The binder covered a surface of the HTH-type transcriptional regulator RipA made mostly of loops: a stretch near the N-terminus with both hydrophobic and charged side chains, a segment running from a tryptophan to two acidic residues, and a neighbouring hydrophobic patch.

Target sequence: MAGRDRPRVQLRRDPGGEAGGRSPILSIDRSGAEARRTIDWHAHDEAMLLWSATATVAMSTPARDWLVPPGYGLWVPPRIVHSEKALRPGELCVVRFAPDLCPVSWPEPVGISVGSLLRELVSHLHDAEPDDPSRAHAELLVFDLLAPLPVNAIDVSMPADPRVRAIAEQIIADPGDTRDLAFWAHRTHTGVRTLSRLFARETGLSFGQWRTHVRMRAAAQHLADGRSVNATARAVGYRKPSAFIAAFRRSTGRTPGACLRVEPTTEVGR

Starting minibinder, 69 residues: MITEKETKEESKREYEEAKREYIALGYDFTGKKSYPYDNRGFRVFMRYAYFKKNGERYWFPSSRAFRLR

The predicted pose of the binder on its target:
């Protein structure tokens, strides 16, 4: 491991107020996830929302495996064991909730769509002083904004079969990988038809459709980061920008150029 | 591959190392909570540490889980 001065177990600040005012939110931790970092099976009494700003992580829970790409999160109920593997490096946010004060009682892990309002609210709470008088209202709004996804929503699902899972991890880590299913079948010593059926059963999509979905999500991130359409197309495995543009429009309903036209941040008449 | 005993020992080692490092960074240790429990086919070795520094409260959980089957 590269030289680290800090302990591997991260200390969390209790954002609660003074004078015995207990907060339903125990901690908000923003951190970087390094590529290939793993966190072995563990648990805690606190319910947890792990969501991604820019990283992509795989989360394993006893019943199934989950994906947490940018813009999504996973709610993990109190005491549910889980493990984590970083597939793409980037920033994560972990919110931990007091077991006796959390109004959410979902018994199983559930994927969460993390919109801009929830993101900004959590950022506000992370930066706020412990005695901020508006804190209690902001915390309650967090719970109102937790938007659960259907159990099998593709954006938060990981395949369970180890062979399919390994391929999925590779493609998520490098969306520009152009190797087809036949290559992967040979590499995993698996029949092509067998692997194809496993992908469809576990993801609801063909390998090609699934890869395209992963590529378009990565592309949206590249465009949001200000990368050109041509650079984005190459990064997600398209030789011809026109093919990328068509695929992106089909997937998102917008052209890549429309995604680059971000609101001006200039507010004064200069 | 690793045994239950090794998982328990590793959980304790991780906790003690982290606790020691935060004390060295100037956090005042104020208490702990420690207990094992079983959940969903795993045995969890769970520990919490609590600290204060400059009027602020801090904590960490530390655990390792062993698959029982």
């Amino acid at each position: 491991m590269a030289g680290r001065d800090r302990p591997r177990v991260q200390l969390r600040r209790d954002p609660g107020g003074e004078a015995g005012g207990r907060s339903p939110i125990l901690s908000i931790d923003r951190s970087g996830a390094e590529a290939r970092r793993t966190i072995d099976w563990h648990a805690h009494d606190e319910a947890m929302l792990l969501w991604s700003a820019t990283a992509t992580v795989a989360m394993s829970t006893p019943a199934r495996d989950w994906l947490v790409p940018p813009g999504y999160g996973l709610w993990v109920p109190p005491r549910i064991v889980h493990s984590e593997k970083a597939l793409r490096p980037g920033e994560l946010c972990v919110v931990r909730f007091a077991p006796d004060l959390c109004p959410v009682s979902w018994p199983e892990p559930v994927g969460i769509s993390v919109g801009s309002l929830l993101r900004e609210l959590v950022s506000h709470l992370h930066d706020a002083e412990p005695d901020d008088p508006s804190r209690a209202h902001a915390e309650l709004l967090v719970f109102d904004l937790l938007a659960p996804l259907p159990v099998n929503a593709i954006d938060v699902s990981m395949p369970a079969d180890p062979r399919v899972r390994a391929i999925a991890e590779q493609i998520i880590a490098d969306p520009g990988d152009t190797r087809d299913l036949a290559f992967w079948a040979h590499r995993t010593h698996t029949g092509v038809r067998t692997l194809s059926r496993l992908f469809a059963r576990e993801t609801g999509l063909s390998f090609g459709q699934w890869r395209t979905h992963v590529r378009m999500r990565a592309a949206a991130q590249h465009l949001a980061d200000g990368r050109s359409v041509n650079a984005t197309a190459r990064a997600v495995g398209y030789r011809k920008p026109s093919a990328f543009i068509a695929a992106f429009r089909r997937s998102t309903g917008r052209t890549p150029g429309a995604c680059l036209r971000v609101e001006p941040t200039t507010e004064v008449g200069r | 591959m690793i045994t239950e005993k090794e998982t328990k020992e590793e959980s304790k080692r991780e906790y003690e190392e982290a606790k020691r490092e935060y004390i060295a960074l100037g956090y005042d240790f104020t208490g702990k909570k420690s207990y094992p429990y079983d959940n969903r086919g795993f045995r969890v070795f769970m520990r919490y540490a609590y600290f204060k520094k400059n009027g602020e409260r801090y904590w960490f959980p530390s655990s390792r889980a062993f698959r029982l089957r």

The binder's first helix lay against target Pro7, Val9 and Leu11. Its third strand made backbone hydrogen bonds with target Arg12, Asp14 and Trp41, while its first two strands met target Asp45, Glu46 and the patch around Pro62 and Val81. All structures and effects on binding described here came from computation, not experiment. Each trial modified the best design so far, called the parent.

## Trial 1: Tyr58Glu and Pro61Tyr

Together, Tyr58Glu and Pro61Tyr were expected to reduce affinity sharply. In the parent, binder Tyr58 lay along target Leu11, Arg12 and Arg13, and binder Pro61 rested on Arg12. The variant could not be placed reliably, so the effects of losing one aromatic ring and adding another remained unresolved.

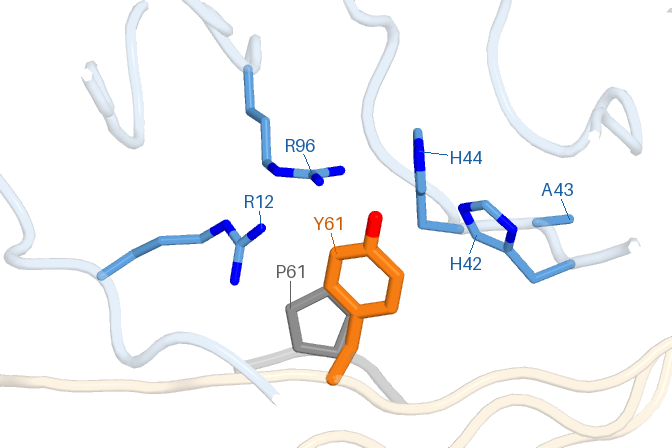
Pro61Tyr overlaid on the parent's pose near target Arg12, His44 and Arg96, with the old side chain gray, the new one orange and target residues blue. The close-ups each come from a single predicted structure, whose polar contacts are dashed; some don't hold up in repeat predictions, and the text doesn't count them.

## Trial 2: Arg64Trp

Arg64Trp was expected to hurt binding severely. Binder Arg64, on the third strand, had only grazed target Asp40 and Trp41, and the variant had no dependable binding mode. Such light contacts did not explain so large a loss.

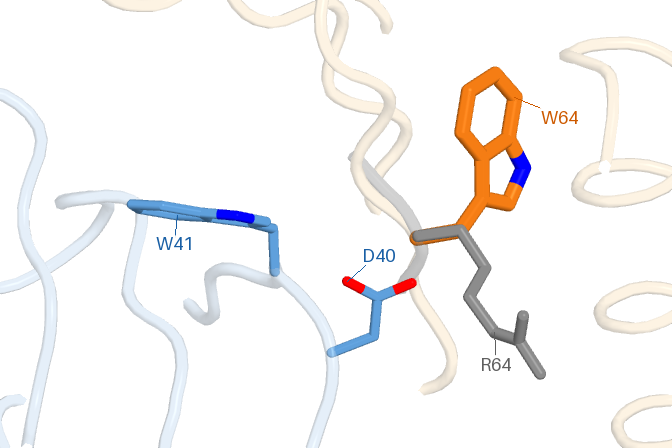
Arg64Trp beside target Asp40 and Trp41.

## Trial 3: Phe42Pro and Phe60Tyr

Combining Phe42Pro with Phe60Tyr was expected to reduce affinity greatly. Binder Phe42 had nestled against target Trp41, Pro62 and Val81, and binder Phe60 against target Val9 and Leu11. No reliable complex emerged. Proline may have disrupted the second strand, or the tyrosine hydroxyl may have suited its hydrophobic neighbours poorly, but neither replacement was tested alone.

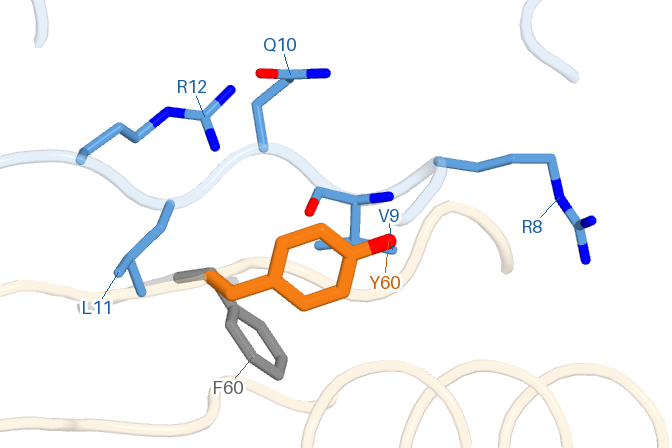
Phe60Tyr overlaid on the parent's pose near target Val9, Gln10 and Leu11.

## Trial 4: Phe60Leu

The single replacement Phe60Leu was expected to hurt. Leucine kept the contacts with target Val9 and Leu11 and added Gln10, but binder Tyr22 lost its hydrogen bond to the Val9 backbone. The flat phenyl ring may have supported this target loop better than a branched side chain.

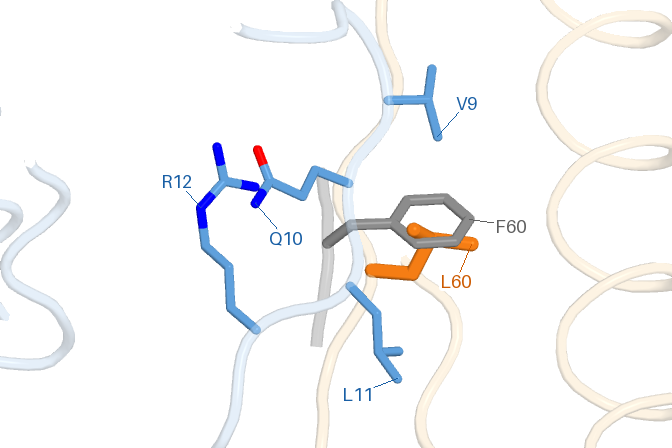
Phe60Leu with target Val9, Gln10 and Leu11.

## Trial 5: Asn39Gln and Ser62Val

Asn39Gln and Ser62Val were jointly expected to enhance affinity, and both were carried forward. Binder Asn39 had scarcely reached target Arg79, Ile80 and Val81, whereas the longer glutamine settled against Ile80 and Val81. Binder Val62 turned serine's glancing contact with target Val9 into hydrophobic packing. Either or both could have supplied the gain.

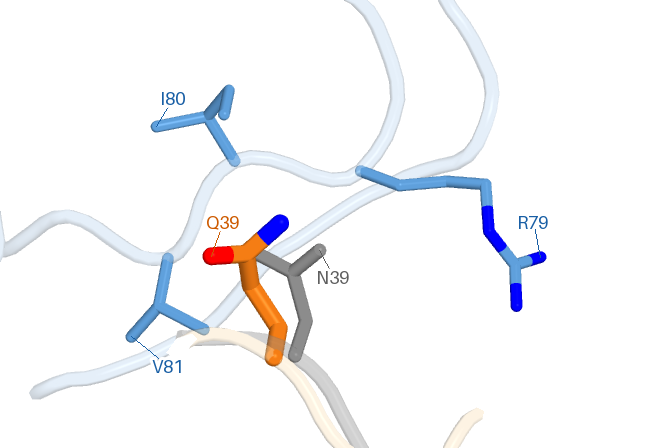
Asn39Gln beside target Arg79, Ile80 and Val81.

## Trial 6: Phe60Met

Relative to the new parent, Phe60Met was expected to reduce affinity. Methionine still touched target Val9 and Leu11. Elsewhere, binder Arg64 gained a salt bridge with target Asp40, and binder Tyr35 lost its hydrogen bond to target Arg79. As with leucine, hydrophobic character alone seemed insufficient to replace the rigid ring.

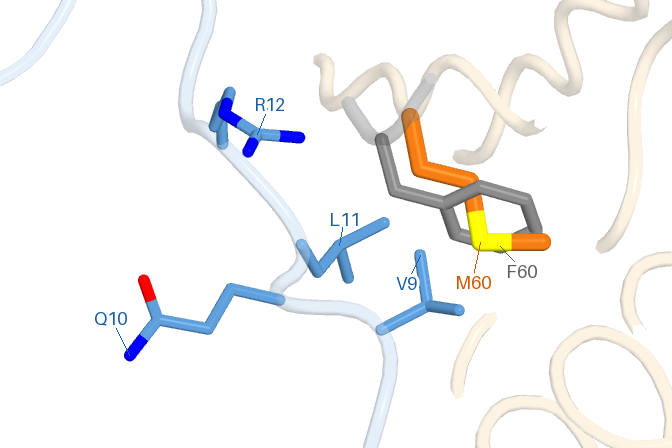
Phe60Met with target Val9, Gln10 and Leu11.

## Trial 7: Arg40Tyr

Arg40Tyr, in a binder loop, was expected to hurt. Tyrosine kept the contact with target Pro62 and reached Ile80, but gave up arginine's salt bridge with target Glu108. Binder Gln39 also lost its packing against target Val81, suggesting that the bulky ring disturbed its neighbour.

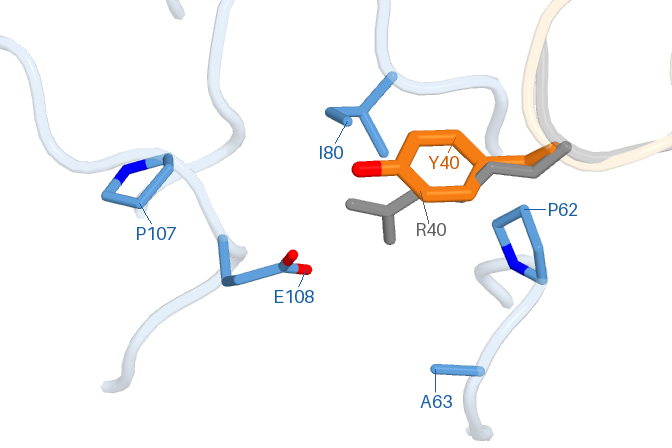
Arg40Tyr near target Pro62, Ile80 and Glu108.

## Trial 8: Gln39Phe

A reduction in affinity was expected from Gln39Phe. The binder shifted, and its residue 39 left target Ile80 and Val81 for Leu117, Glu120, Leu121 and His124. Binder Tyr35 and Tyr37 now met target His137, at the cost of hydrogen bonds to target Asp45 and Arg79. The new contacts apparently did not compensate for those abandoned.

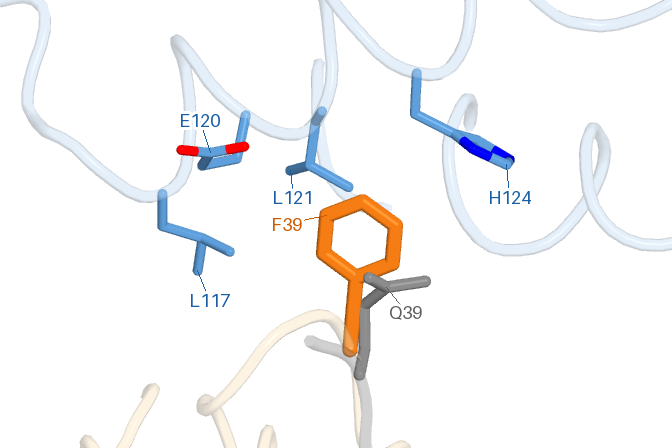
Gln39Phe near target Leu117, Glu120, Leu121 and His124, with the parent overlaid on the new pose.

## Trial 9: Glu21Arg

Glu21Arg was expected to leave affinity about the same, and the parent was retained. This residue of the binder's first helix moved its packing from target Pro7 to Arg8 and gained a hydrogen bond to the Val9 backbone, while binder Arg64 picked up target Arg6. Repulsion between the new arginine and target Arg8 may have offset these additions.

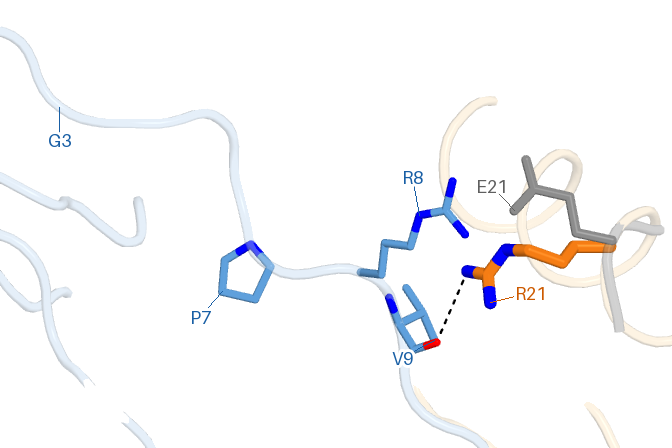
Glu21Arg beside target Pro7, Arg8 and Val9.

## Trial 10: Arg40Ala

Arg40Ala was expected to help and became part of the parent. Alanine still touched target Pro62, and binder Gln39 gained a hydrogen bond to the backbone of target Val81. The salt bridge with target Glu108 disappeared, as it had with tyrosine, so it was evidently dispensable. A small side chain probably let the adjacent glutamine seat better.

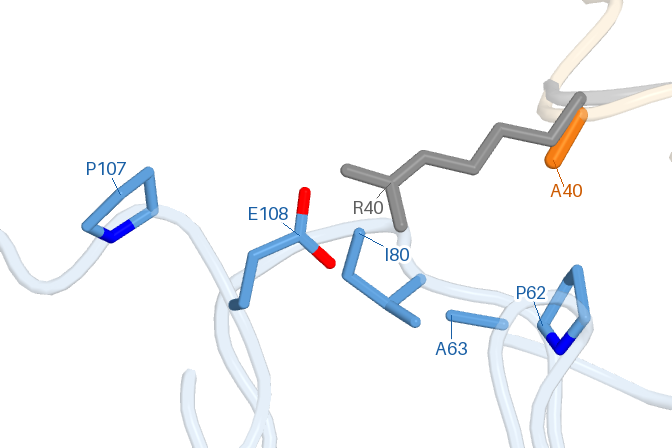
Arg40Ala near target Pro62, Ile80 and Glu108.

## Trial 11: Ala65Leu

A large reduction in affinity was expected from Ala65Leu. Binder Ala65 had both leaned on target Trp41 and paired with its backbone. The variant's position was uncertain, but such a close backbone approach may have left no room for leucine.

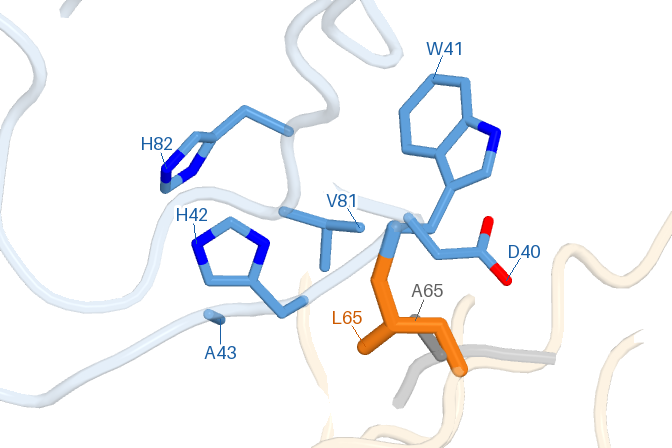
Ala65Leu near target Trp41, His42 and Val81.

## Trial 12: Tyr35Arg and Glu56Trp

The pair Tyr35Arg and Glu56Trp was expected to hurt badly. Binder Tyr35 had hydrogen-bonded to target Asp45 and Arg79, and binder Glu56 had formed a salt bridge with target Arg13. No trustworthy arrangement was found. Placing a positive charge near Arg79 and removing the acid beside Arg13 were both plausible causes.

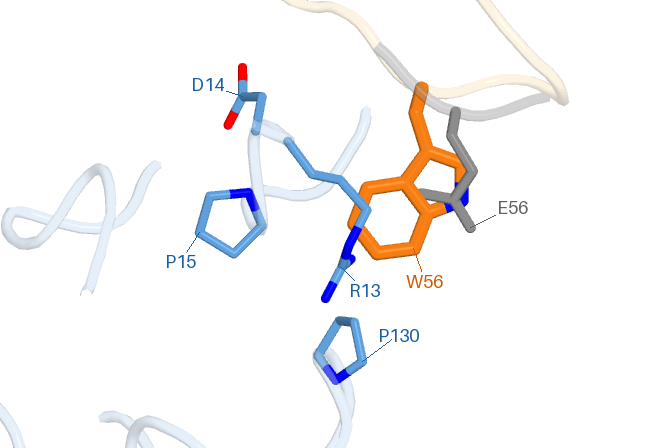
Glu56Trp overlaid on the parent's pose near target Arg13, Asp14 and Pro15.

## Trial 13: Pro61Glu

Pro61Glu was expected to enhance affinity and was adopted. Where proline on the binder's third strand had simply rested against target Arg12, glutamate formed salt bridges with both Arg12 and Arg96. Pairing with these arginines apparently outweighed the nearby like charge of target Glu46.

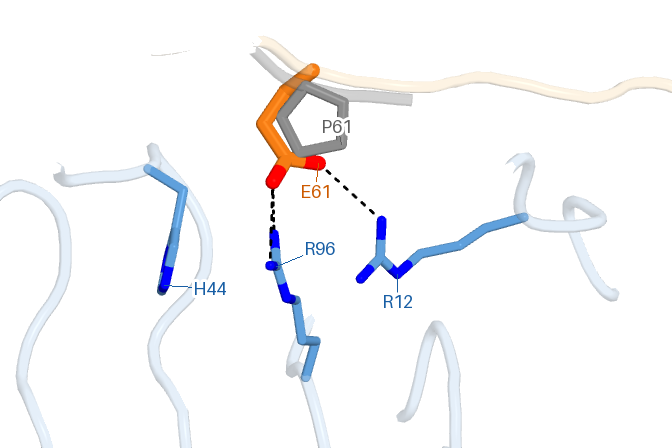
Pro61Glu with target Arg12, His44 and Arg96.

## Trial 14: Phe42Gln and Ala65Arg

Phe42Gln with Ala65Arg was expected to reduce affinity steeply. Both original residues had contacted target Trp41, with binder Phe42 also covering target Pro62 and Val81. The variant could not be positioned with confidence. Lost hydrophobic cover, crowding at the backbone pairing, or both may have been responsible.

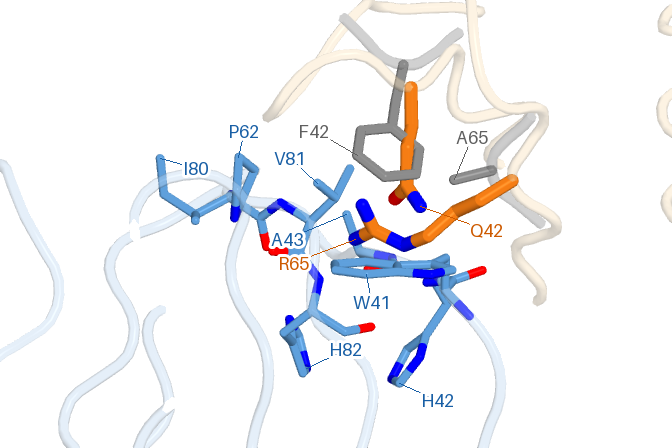
Ala65Arg and Phe42Gln overlaid on the parent's pose near target Trp41, Pro62 and Val81.

## Trial 15: Tyr48Phe

Tyr48Phe was expected to hurt. On the binder's second strand, Tyr48 had packed against target Asp45 and Glu46 and hydrogen-bonded to the backbone of the former and the side chain of the latter. Phenylalanine kept only the Asp45 packing, and binder Glu61 lost its salt bridge with target Arg12. The hydroxyl appeared to organize a wider polar network.

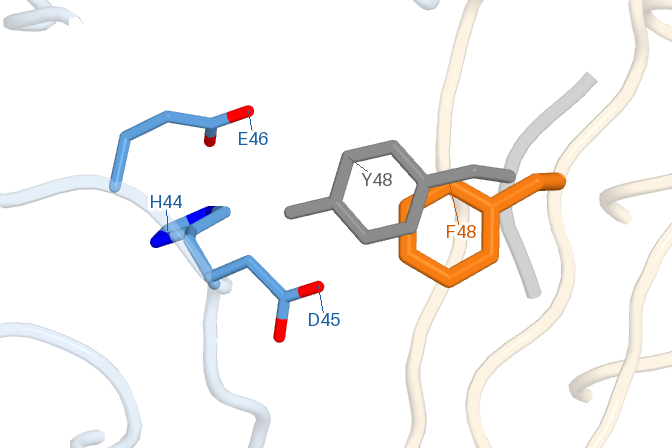
Tyr48Phe beside target His44, Asp45 and Glu46.

## Trial 16: Arg57Lys

Little change in affinity was expected from Arg57Lys, and it was not kept. In the parent, binder Arg57 held target Asp14 through a hydrogen bond between backbones. Lysine preserved both that bond and the positive charge, which probably accounted for the tolerance.

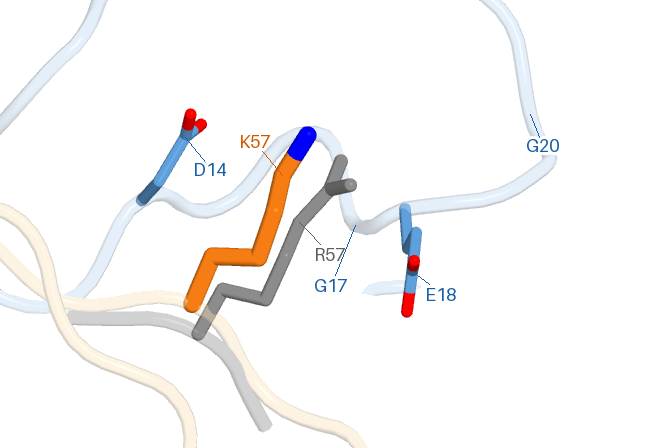
Arg57Lys near target Asp14, Gly17 and Glu18.

## Trial 17: Tyr22Arg

The helix replacement Tyr22Arg was expected to reduce affinity. Arginine retained the packing against target Leu11 and the hydrogen bond to the Val9 backbone, but lost tyrosine's contact with Pro7 and its bond to the Leu11 backbone. Binder Glu21 also left target Pro7. New packing between binder Tyr35 and target Arg79 seemingly did not make up the difference.

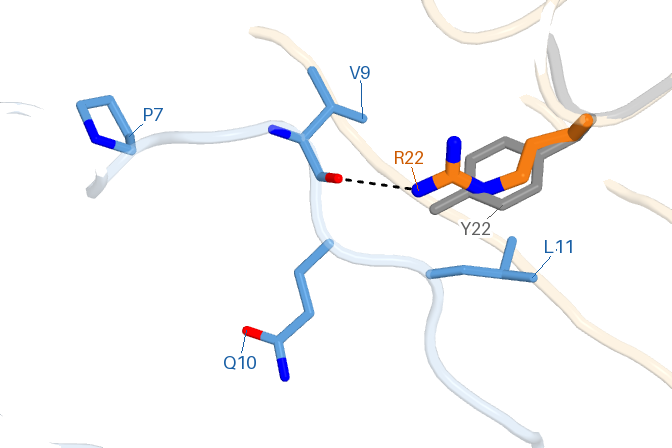
Tyr22Arg with target Pro7, Val9 and Leu11.

## The resulting design

The best design was the one from trial 13, carrying Asn39Gln, Arg40Ala, Pro61Glu and Ser62Val. Together, these replacements were expected to enhance affinity greatly over the start.

Final sequence: MITEKETKEESKREYEEAKREYIALGYDFTGKKSYPYDQAGFRVFMRYAYFKKNGERYWFEVSRAFRLR

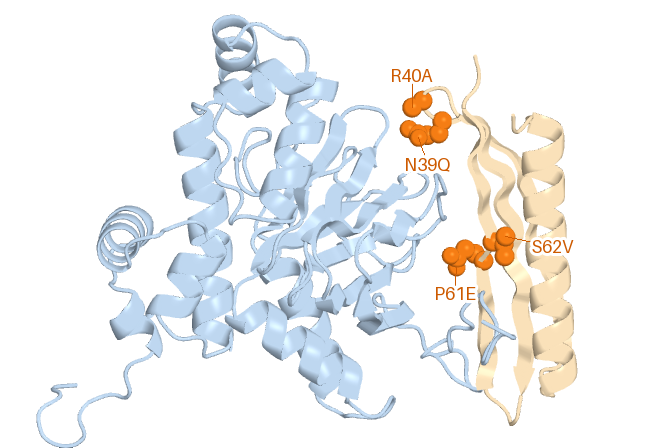
The whole final complex, with the target pale blue, the binder pale orange and side chains that differ from the start as orange spheres.

The predictions favored a binder that held the target's N-terminal loop with aromatic rings at Tyr22 and Phe60, alongside backbone pairing from the third strand. In the charged region, they favored an acid at binder position 61, facing target Arg12 and Arg96, and the hydroxyl of binder Tyr48, facing target Asp45 and Glu46. Near the hydrophobic patch they preferred a small residue at binder position 40. Binder Gln39, against target Ile80 and Val81, and binder Val62, against target Val9, were favored as a pair.

The predictions argued against leucine or methionine at binder position 60, arginine at 22, phenylalanine at 48, the aromatic rings tried at 39, 40 and 64, and added bulk at Ala65. They also supported keeping binder Tyr35, Phe42, Glu56 and Tyr58, though less firmly, because these were only ever replaced alongside another residue.